Substitutions in a minibinder against a Caloramator PAS domain S-box protein

The starting design was a 63-residue minibinder with a short strand followed by two helices. It sat against a PAS domain S-box protein from an unclassified Caloramator, possibly just one domain of that protein. All structures and binding effects here were computed, not measured, and may be mistaken.

Target sequence: MIANMVLEKIIDKMQNAFAYHKVVYDDKNKPIDYEFIYVNNAFEELTGLKKQEVIGEKVTKIIPNIKESSLNWIEYYSKIAENESEGHIEQYFDIWDRWYKIDVFSPEKGYFATLFYDITDMKKQQNR

Starting binder: QEVSISLSFLSEEDLAEMMAMAREIAKIRREKKGEEGSEEEEEKELERLLFFAFMLLAPAAAQ

Here is the predicted structure of the unmutated complex.
Amino acid sequence: MIANMVLEKIIDKMQNAFAYHKVVYDDKNKPIDYEFIYVNNAFEELTGLKKQEVIGEKVTKIIPNIKESSLNWIEYYSKIAENESEGHIEQYFDIWDRWYKIDVFSPEKGYFATLFYDITDMKKQQNR
Amino acid sequence: QEVSISLSFLSEEDLAEMMAMAREIAKIRREKKGEEGSEEEEEKELERLLFFAFMLLAPAAAQ
Repeated sequence: MIANMVLEKIIDKMQNAFAYHKVVYDDKNKPIDYEFIYVNNAFEELTGLKKQEVIGEKVTKIIPNIKESSLNWIEYYSKIAENESEGHIEQYFDIWDRWYKIDVFSPEKGYFATLFYDITDMKKQQNR
Repeated sequence: QEVSISLSFLSEEDLAEMMAMAREIAKIRREKKGEEGSEEEEEKELERLLFFAFMLLAPAAAQ
């Protein structure tokens, strides 16, 4: 309990947005959703969604139309969680003129985390 | 009016889905509050919710 409180304080001081999830399975062990276990302060600042709005909630309740997505989001994240593997993507957002990197990794089977980095300065260094 | 967003790895179709998701979240939040914000506040909320939708879906789109 005390160790968990210390880790939460450290994660809340990070400038990177962090979210931690548990995959939800049906009675036949098919992944159908995921739940927000924890989000840090940077997540709240960047998304405008507060801890009390998301922690304990399933993603399909927060975004009901995600069920209609053509993207295989549940398959992607469930594979990461099942294999304790990782993935990443880098995205440019011209509205902010910033580059972001999203790391996805699984520290424990059935769970996954996402980390968000502002990598704009690194991208500027690469062009020099 | 379209928001001009240039993303290195996402198609226009994927961006449209993420915009639709952000608008749905914004609608749900306004319905729960029973309030209307100013145009500026609503734009900022939508931008942040779009960021949220990107964070959730961009890794899956990169496959």

The binder's second helix laid F51, F52, F54, M55, L56 and L57 across a largely hydrophobic target surface. Its first helix ran past target residues 63 to 70, and its strand and adjoining loop lay near target residues 89 to 94. Each candidate was built on the best design so far, called the template, and compared with it. Substituted positions always belong to the binder.

The first candidate changed D to V at position 14 and F to L at position 51. D14 had grazed target S70 and L71, while F51 had rested on target L46, W96 and Y100. In this binder, the pair was predicted to reduce binding sharply. No reliable pose emerged. Losing a ring among aromatic neighbors may have hurt, but the two effects could not be separated.

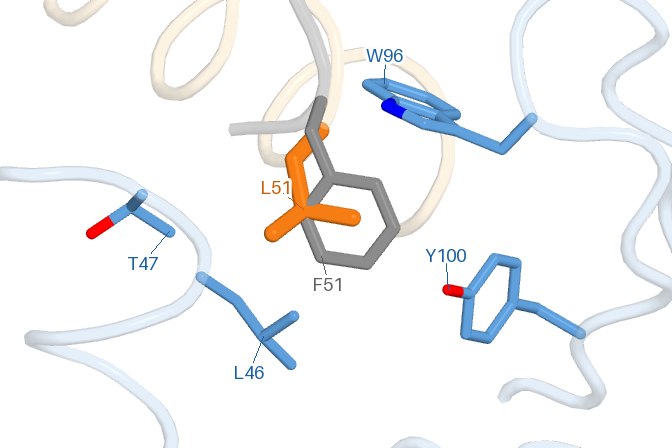
F to L at position 51, overlaid near target L46, T47, W96 and Y100, with the old side chain gray, the new one orange and target residues blue. Here and below, any dashes link polar atoms that lie close in one sampled model; a bond that most other predictions lack is treated as absent in the text.

The next candidate changed L to S at position 7, where the strand's leucine had touched target F93. With serine in the sequence, predicted affinity was higher, and this became the template. S7 made no lasting contact, and binder M21 lost touch with target S69. The contacts did not explain the gain.

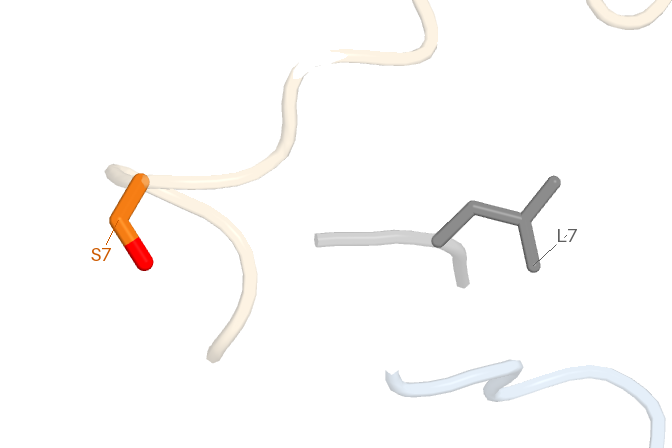
L to S at position 7, shown as an overlay, with no target residue close enough to draw.

L to F at position 10 came with L to Q at position 57. L10 had lain against target Q91 and F93, and L57 against target I66, L71 and W73. The pair greatly weakened modelled binding, leaving no dependable pose. A polar amide probably suited that greasy patch poorly, though the bulkier F10 could also have contributed.

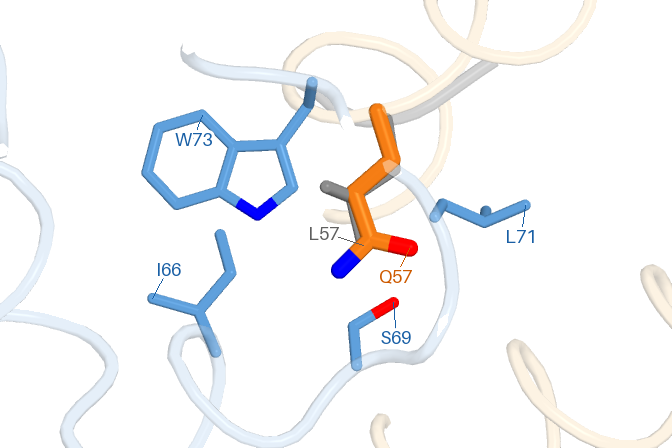
L to Q at position 57, with target I66, S69, L71 and W73.

Another candidate changed S to Y at position 8 and A to L at position 60. S8 had hydrogen bonded to target Q91, and A60 had touched target W73. Per the model, binding moved steeply downward. The binder could not be placed with confidence. Both substitutions added bulk where a small residue met the target, so either may have crowded the interface.

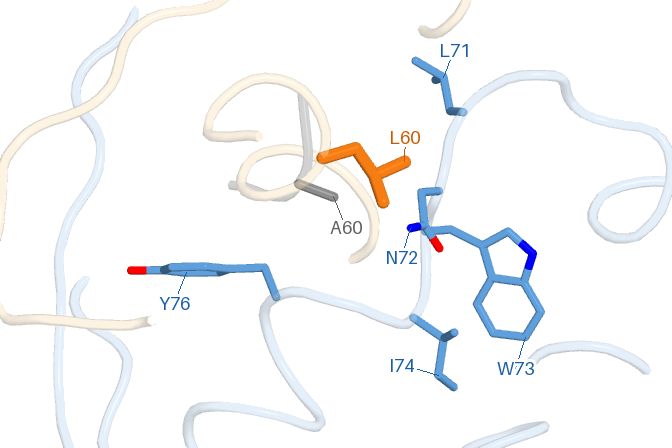
A to L at position 60, with target L71, N72, W73, I74 and Y76.

I to F at position 5 was paired with F to W at position 51. I5 had no regular target partner, while F51 lay against target W96, Y100 and F116. These substitutions compromised predicted affinity. F5 stayed uninvolved, and W51 kept the old neighbors while adding target L46 and F93. The larger ring may have fitted less comfortably despite touching more, although its effect was not isolated.

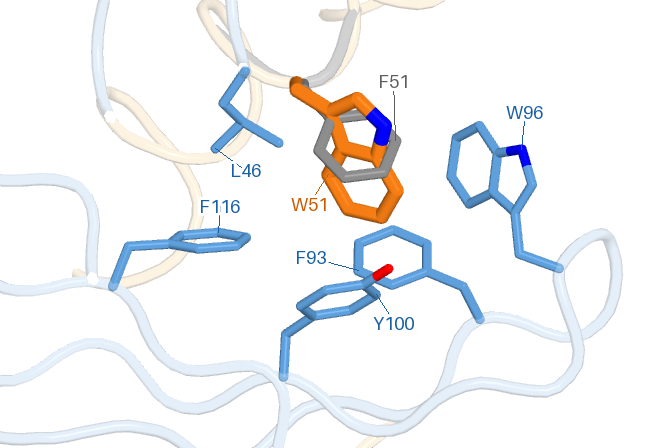
F to W at position 51, with target L46, F93, W96, Y100 and F116.

I to F at position 5, the same strand site without a partner, was then combined with M to Q at position 21. M21, in the first helix, had rested on target I63 and I66. The pair was expected to reduce binding severely, and no trustworthy pose was found. Since F5 had allowed a pose in the previous candidate, suspicion fell on placing polar glutamine against these isoleucines.

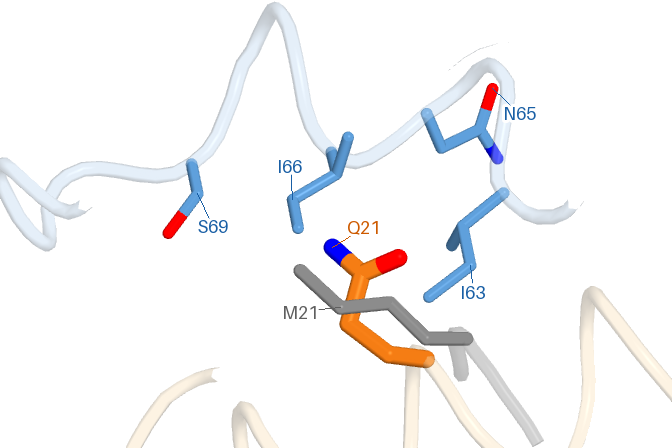
M to Q at position 21, with target I63, N65, I66 and S69.

F to P at position 51 was tried alone, replacing the ring that met target W96, Y100 and F116. Once proline was in the sequence, computed affinity was far lower. No confident placement remained. Proline lacks the backbone NH needed for helical hydrogen bonding, so it probably distorted the second helix as well as removing aromatic packing.

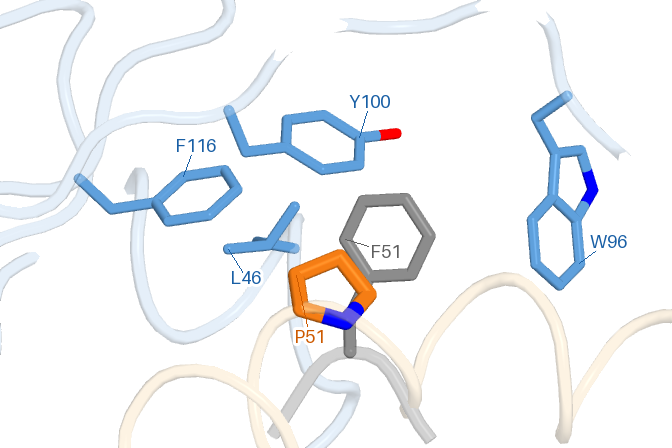
F to P at position 51, with target L46, W96, Y100 and F116.

The next candidate changed S to H at position 4 and I to M at position 25. S4 had made no steady contact, and I25 had touched target I63. Together they strengthened predicted binding and were carried forward. H4 found no partner, while M25 reached target L49 as well as I63. Binder E24 lost its contacts with target P64 and N65. Methionine's longer, flexible chain may have suited this hydrophobic spot, but the credit belonged to the pair.

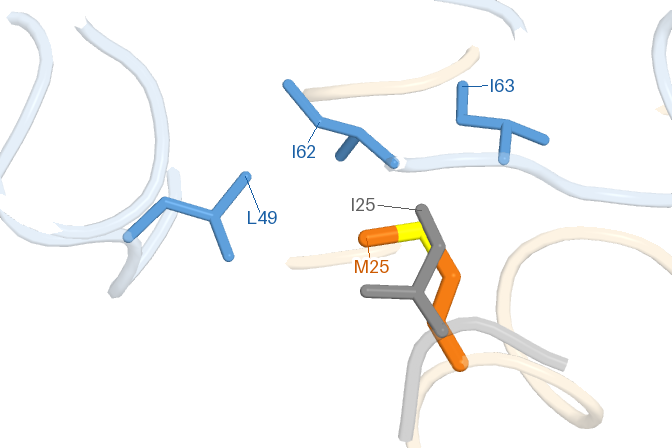
I to M at position 25, with target L49, I62 and I63.

L to R at position 15 came with Q to A at position 63. L15, in the first helix, had no regular target contact, and the terminal Q63 had leaned on target Y76. Modelled binding moved downward relative to the template. R15 formed a salt bridge with target D94, and A63 still touched Y76, so the contacts offered little explanation. Leucine may have been supporting the binder's own fold.

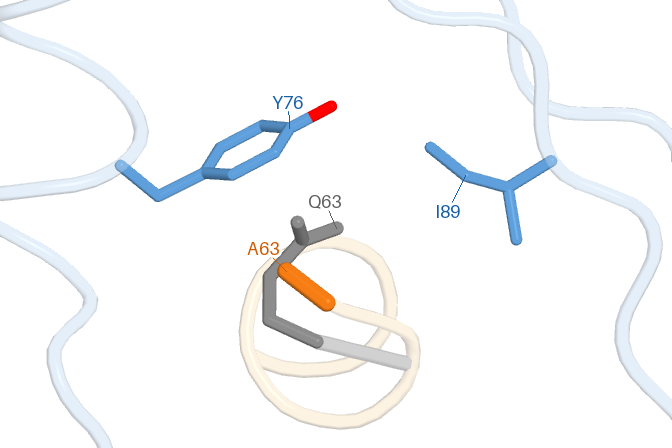
Q to A at position 63, with target Y76 and I89.

Two first-helix substitutions followed, I to R at position 28 and K to R at position 33. I28 had touched target P64, while K33 had no stable partner. The pair boosted predicted affinity and joined the template. R28 still lay against P64, and R33 remained free. Binder V3 and I5 gained contacts with target E86 and H88, respectively. Arginine can pack with its stem while exposing its charge to water, which may suit an interface edge, but neither substitution was tested alone.

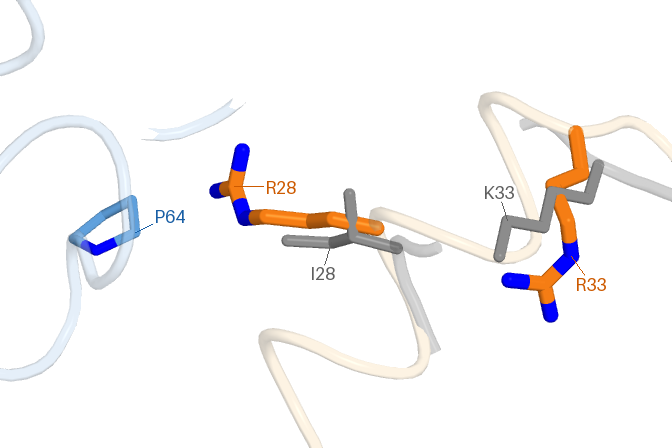
I to R at position 28 and K to R at position 33, with target P64.

L to Q at position 15 was combined with A to G at position 58. L15 had no settled target contact, and A58, in the second helix, had touched target Q91. In this binder, the pair was predicted to reduce binding greatly. Q15 only brushed target Q91 and G58 only brushed target I89, while binder S6 and S7 lost their hydrogen bonds to target E90. Glycine may have loosened the helix, though both substitutions were suspect.

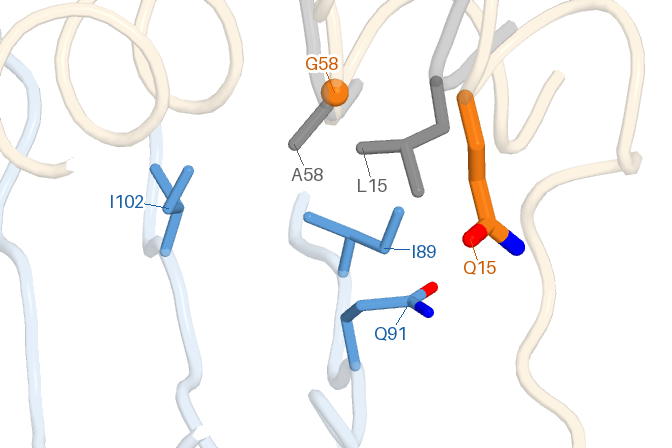
A to G at position 58 and L to Q at position 15, with target I89, Q91 and I102.

L to Q at position 15 was then made alone, again replacing a leucine without a regular target partner. With glutamine there, expected affinity was lower, though less drastically than with G58 added. Q15 touched target F93, while binder F51 lost that contact. Both polar replacements at position 15 had now appeared in poorer candidates, consistent with leucine helping to hold the binder's shape.

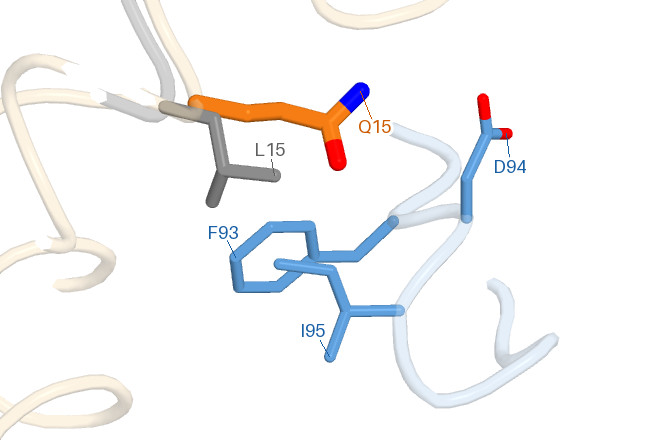
L to Q at position 15, with target F93, D94 and I95.

The next candidate changed L to Q at position 56 and A to G at position 58. L56 had rested on target Y34, with its backbone hydrogen bonded to target Y77, and A58 had met target Q91. The pair left predicted binding about unchanged, and the template stayed. The pose shifted, with Q56 hydrogen bonding to Y34 and keeping the Y77 bond, G58 skimming target I89, and binder S6 losing its backbone bond to target E90. The new polar bond may have offset the losses. Evidently G58 was not always costly.

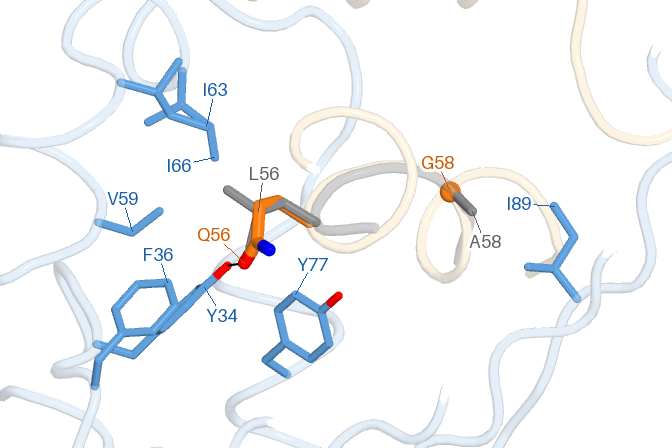
L to Q at position 56 and A to G at position 58, with target Y34, F36, I63, Y77 and I89.

F to G at position 9 accompanied L to Q at position 56. F9, in the loop after the strand, had lain on target Y92 and W99, and L56 had met target Y34 and Y77. Per the model, binding moved downward. G9 had no lasting contact, while Q56 bonded to both tyrosines and touched target I63. Losing the ring was a plausible cause, although Q56 may have shared the cost.

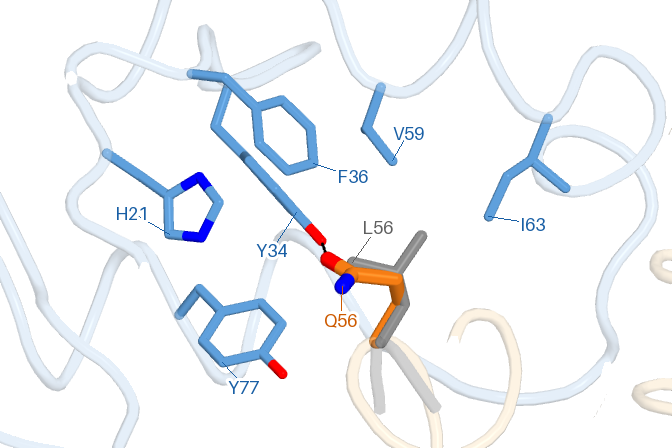
L to Q at position 56, with target Y34, F36, V59, I63 and Y77.

L to A at position 10 was paired with F to L at position 51. L10 had lightly touched target Q91 and Y92, and F51 had met target L46, F93, W96 and Y100. The substitutions compromised computed affinity. A10 fell out of contact, and L51 exchanged target F93 for F116. Leucine could therefore occupy this site in a bound pose, but one or both smaller side chains probably packed less well.

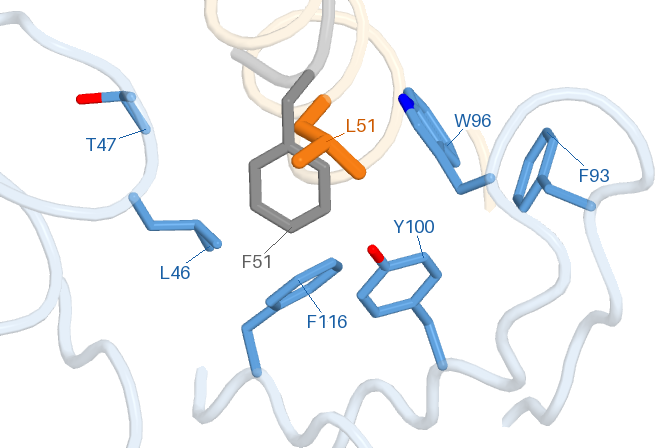
F to L at position 51, with target L46, T47, F93, W96, Y100 and F116.

V to L at position 3 came with L to Q at position 56. V3, just before the strand, had touched target E86 and H88, and L56 had met target Y34 and Y77. The pair was predicted to reduce binding sharply, with no credible pose. Because Q56 had permitted poses before, L3 or the combination probably disturbed the fit.

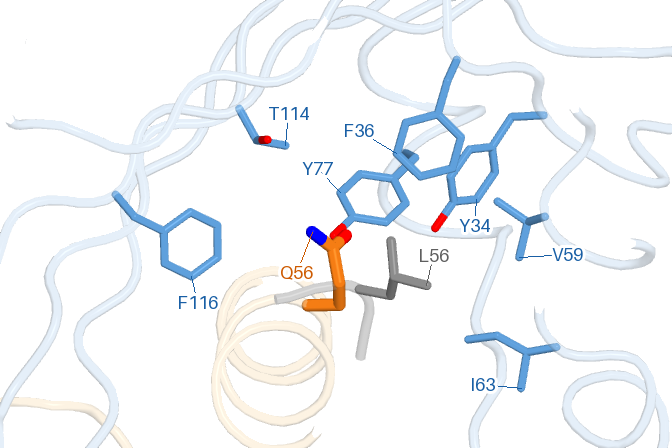
L to Q at position 56, overlaid near target Y34, F36, I63, Y77 and F116.

S to Y at position 6 was tried alone. The backbone of S6 had hydrogen bonded to the backbones of target H88 and E90, pairing the two strands. Once tyrosine was present, predicted affinity was far lower. Y6 merely grazed target Y92 and W99, binder S8 lost its backbone bond to target E90, and binder V3 and I5 lost contacts. The bulky ring probably pushed the strand out of alignment.

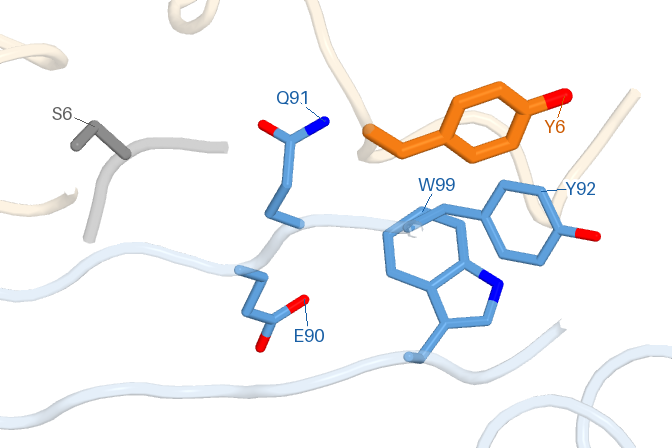
S to Y at position 6, overlaid near target E90, Q91, Y92 and W99.

E to R at position 47 was combined with L to Q at position 56. E47, in the second helix, had touched target I95, and L56 had met target Y34 and Y77. The pair weakened modelled binding. R47 hydrogen bonded to the backbone of target I95 and reached target W96, and Q56 again bonded to both tyrosines. Binder V3, I5 and S6 lost contacts along the target strand, but similar losses had been tolerated with Q56 and G58, so the cause remained unclear.

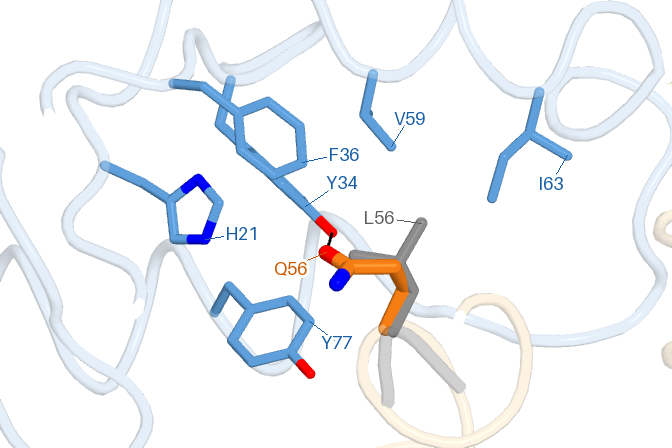
L to Q at position 56, with target Y34, F36, V59, I63 and Y77.

The best design overall carried S to H at position 4, L to S at position 7, I to M at position 25, I to R at position 28 and K to R at position 33. It was predicted to bind far better than the start, with a confidently modelled interface.

Final binder: QEVHISSSFLSEEDLAEMMAMAREMAKRRREKRGEEGSEEEEEKELERLLFFAFMLLAPAAAQ

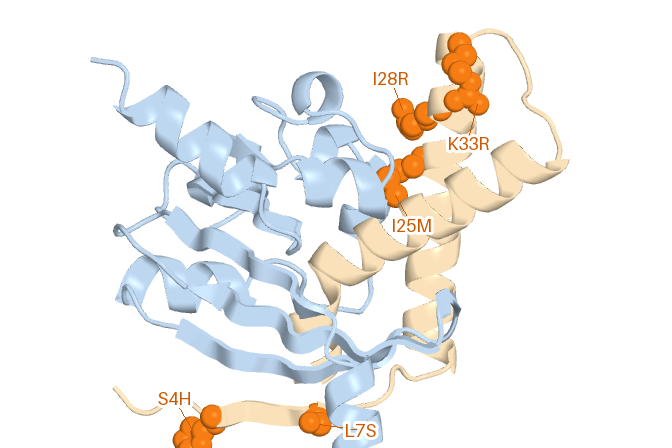
The final complex, with the target pale blue, the binder pale orange and side chains that differ from the start as orange spheres.

The predictions favored a hydrophobic second helix on this target. Binder F51 sat among target L46, F93, W96 and Y100, and no candidate replacing it did as well. Binder L57 covered target I66, L71 and W73. Binder F52, F54 and M55 also made hydrophobic contacts but were never varied, and glutamine at position 56 was at best part of a neutral pair. In the first helix, the preferred design placed methionines at positions 21 and 25 against target I63 and arginine at position 28 beside target P64, and it kept leucine at position 15.

The predictions also favored small serines at binder positions 6 to 8, along the target strand from H88 to Y92, followed by an aromatic ring at position 9 against target Y92 and W99. They argued against tyrosine at position 6, proline at position 51 and glutamine at position 15. Less certainly, since these came in pairs, they argued against polar residues at positions 21 and 57 and extra bulk at positions 3, 8 and 60. A new hydrogen bond or salt bridge was no guarantee of better predicted binding.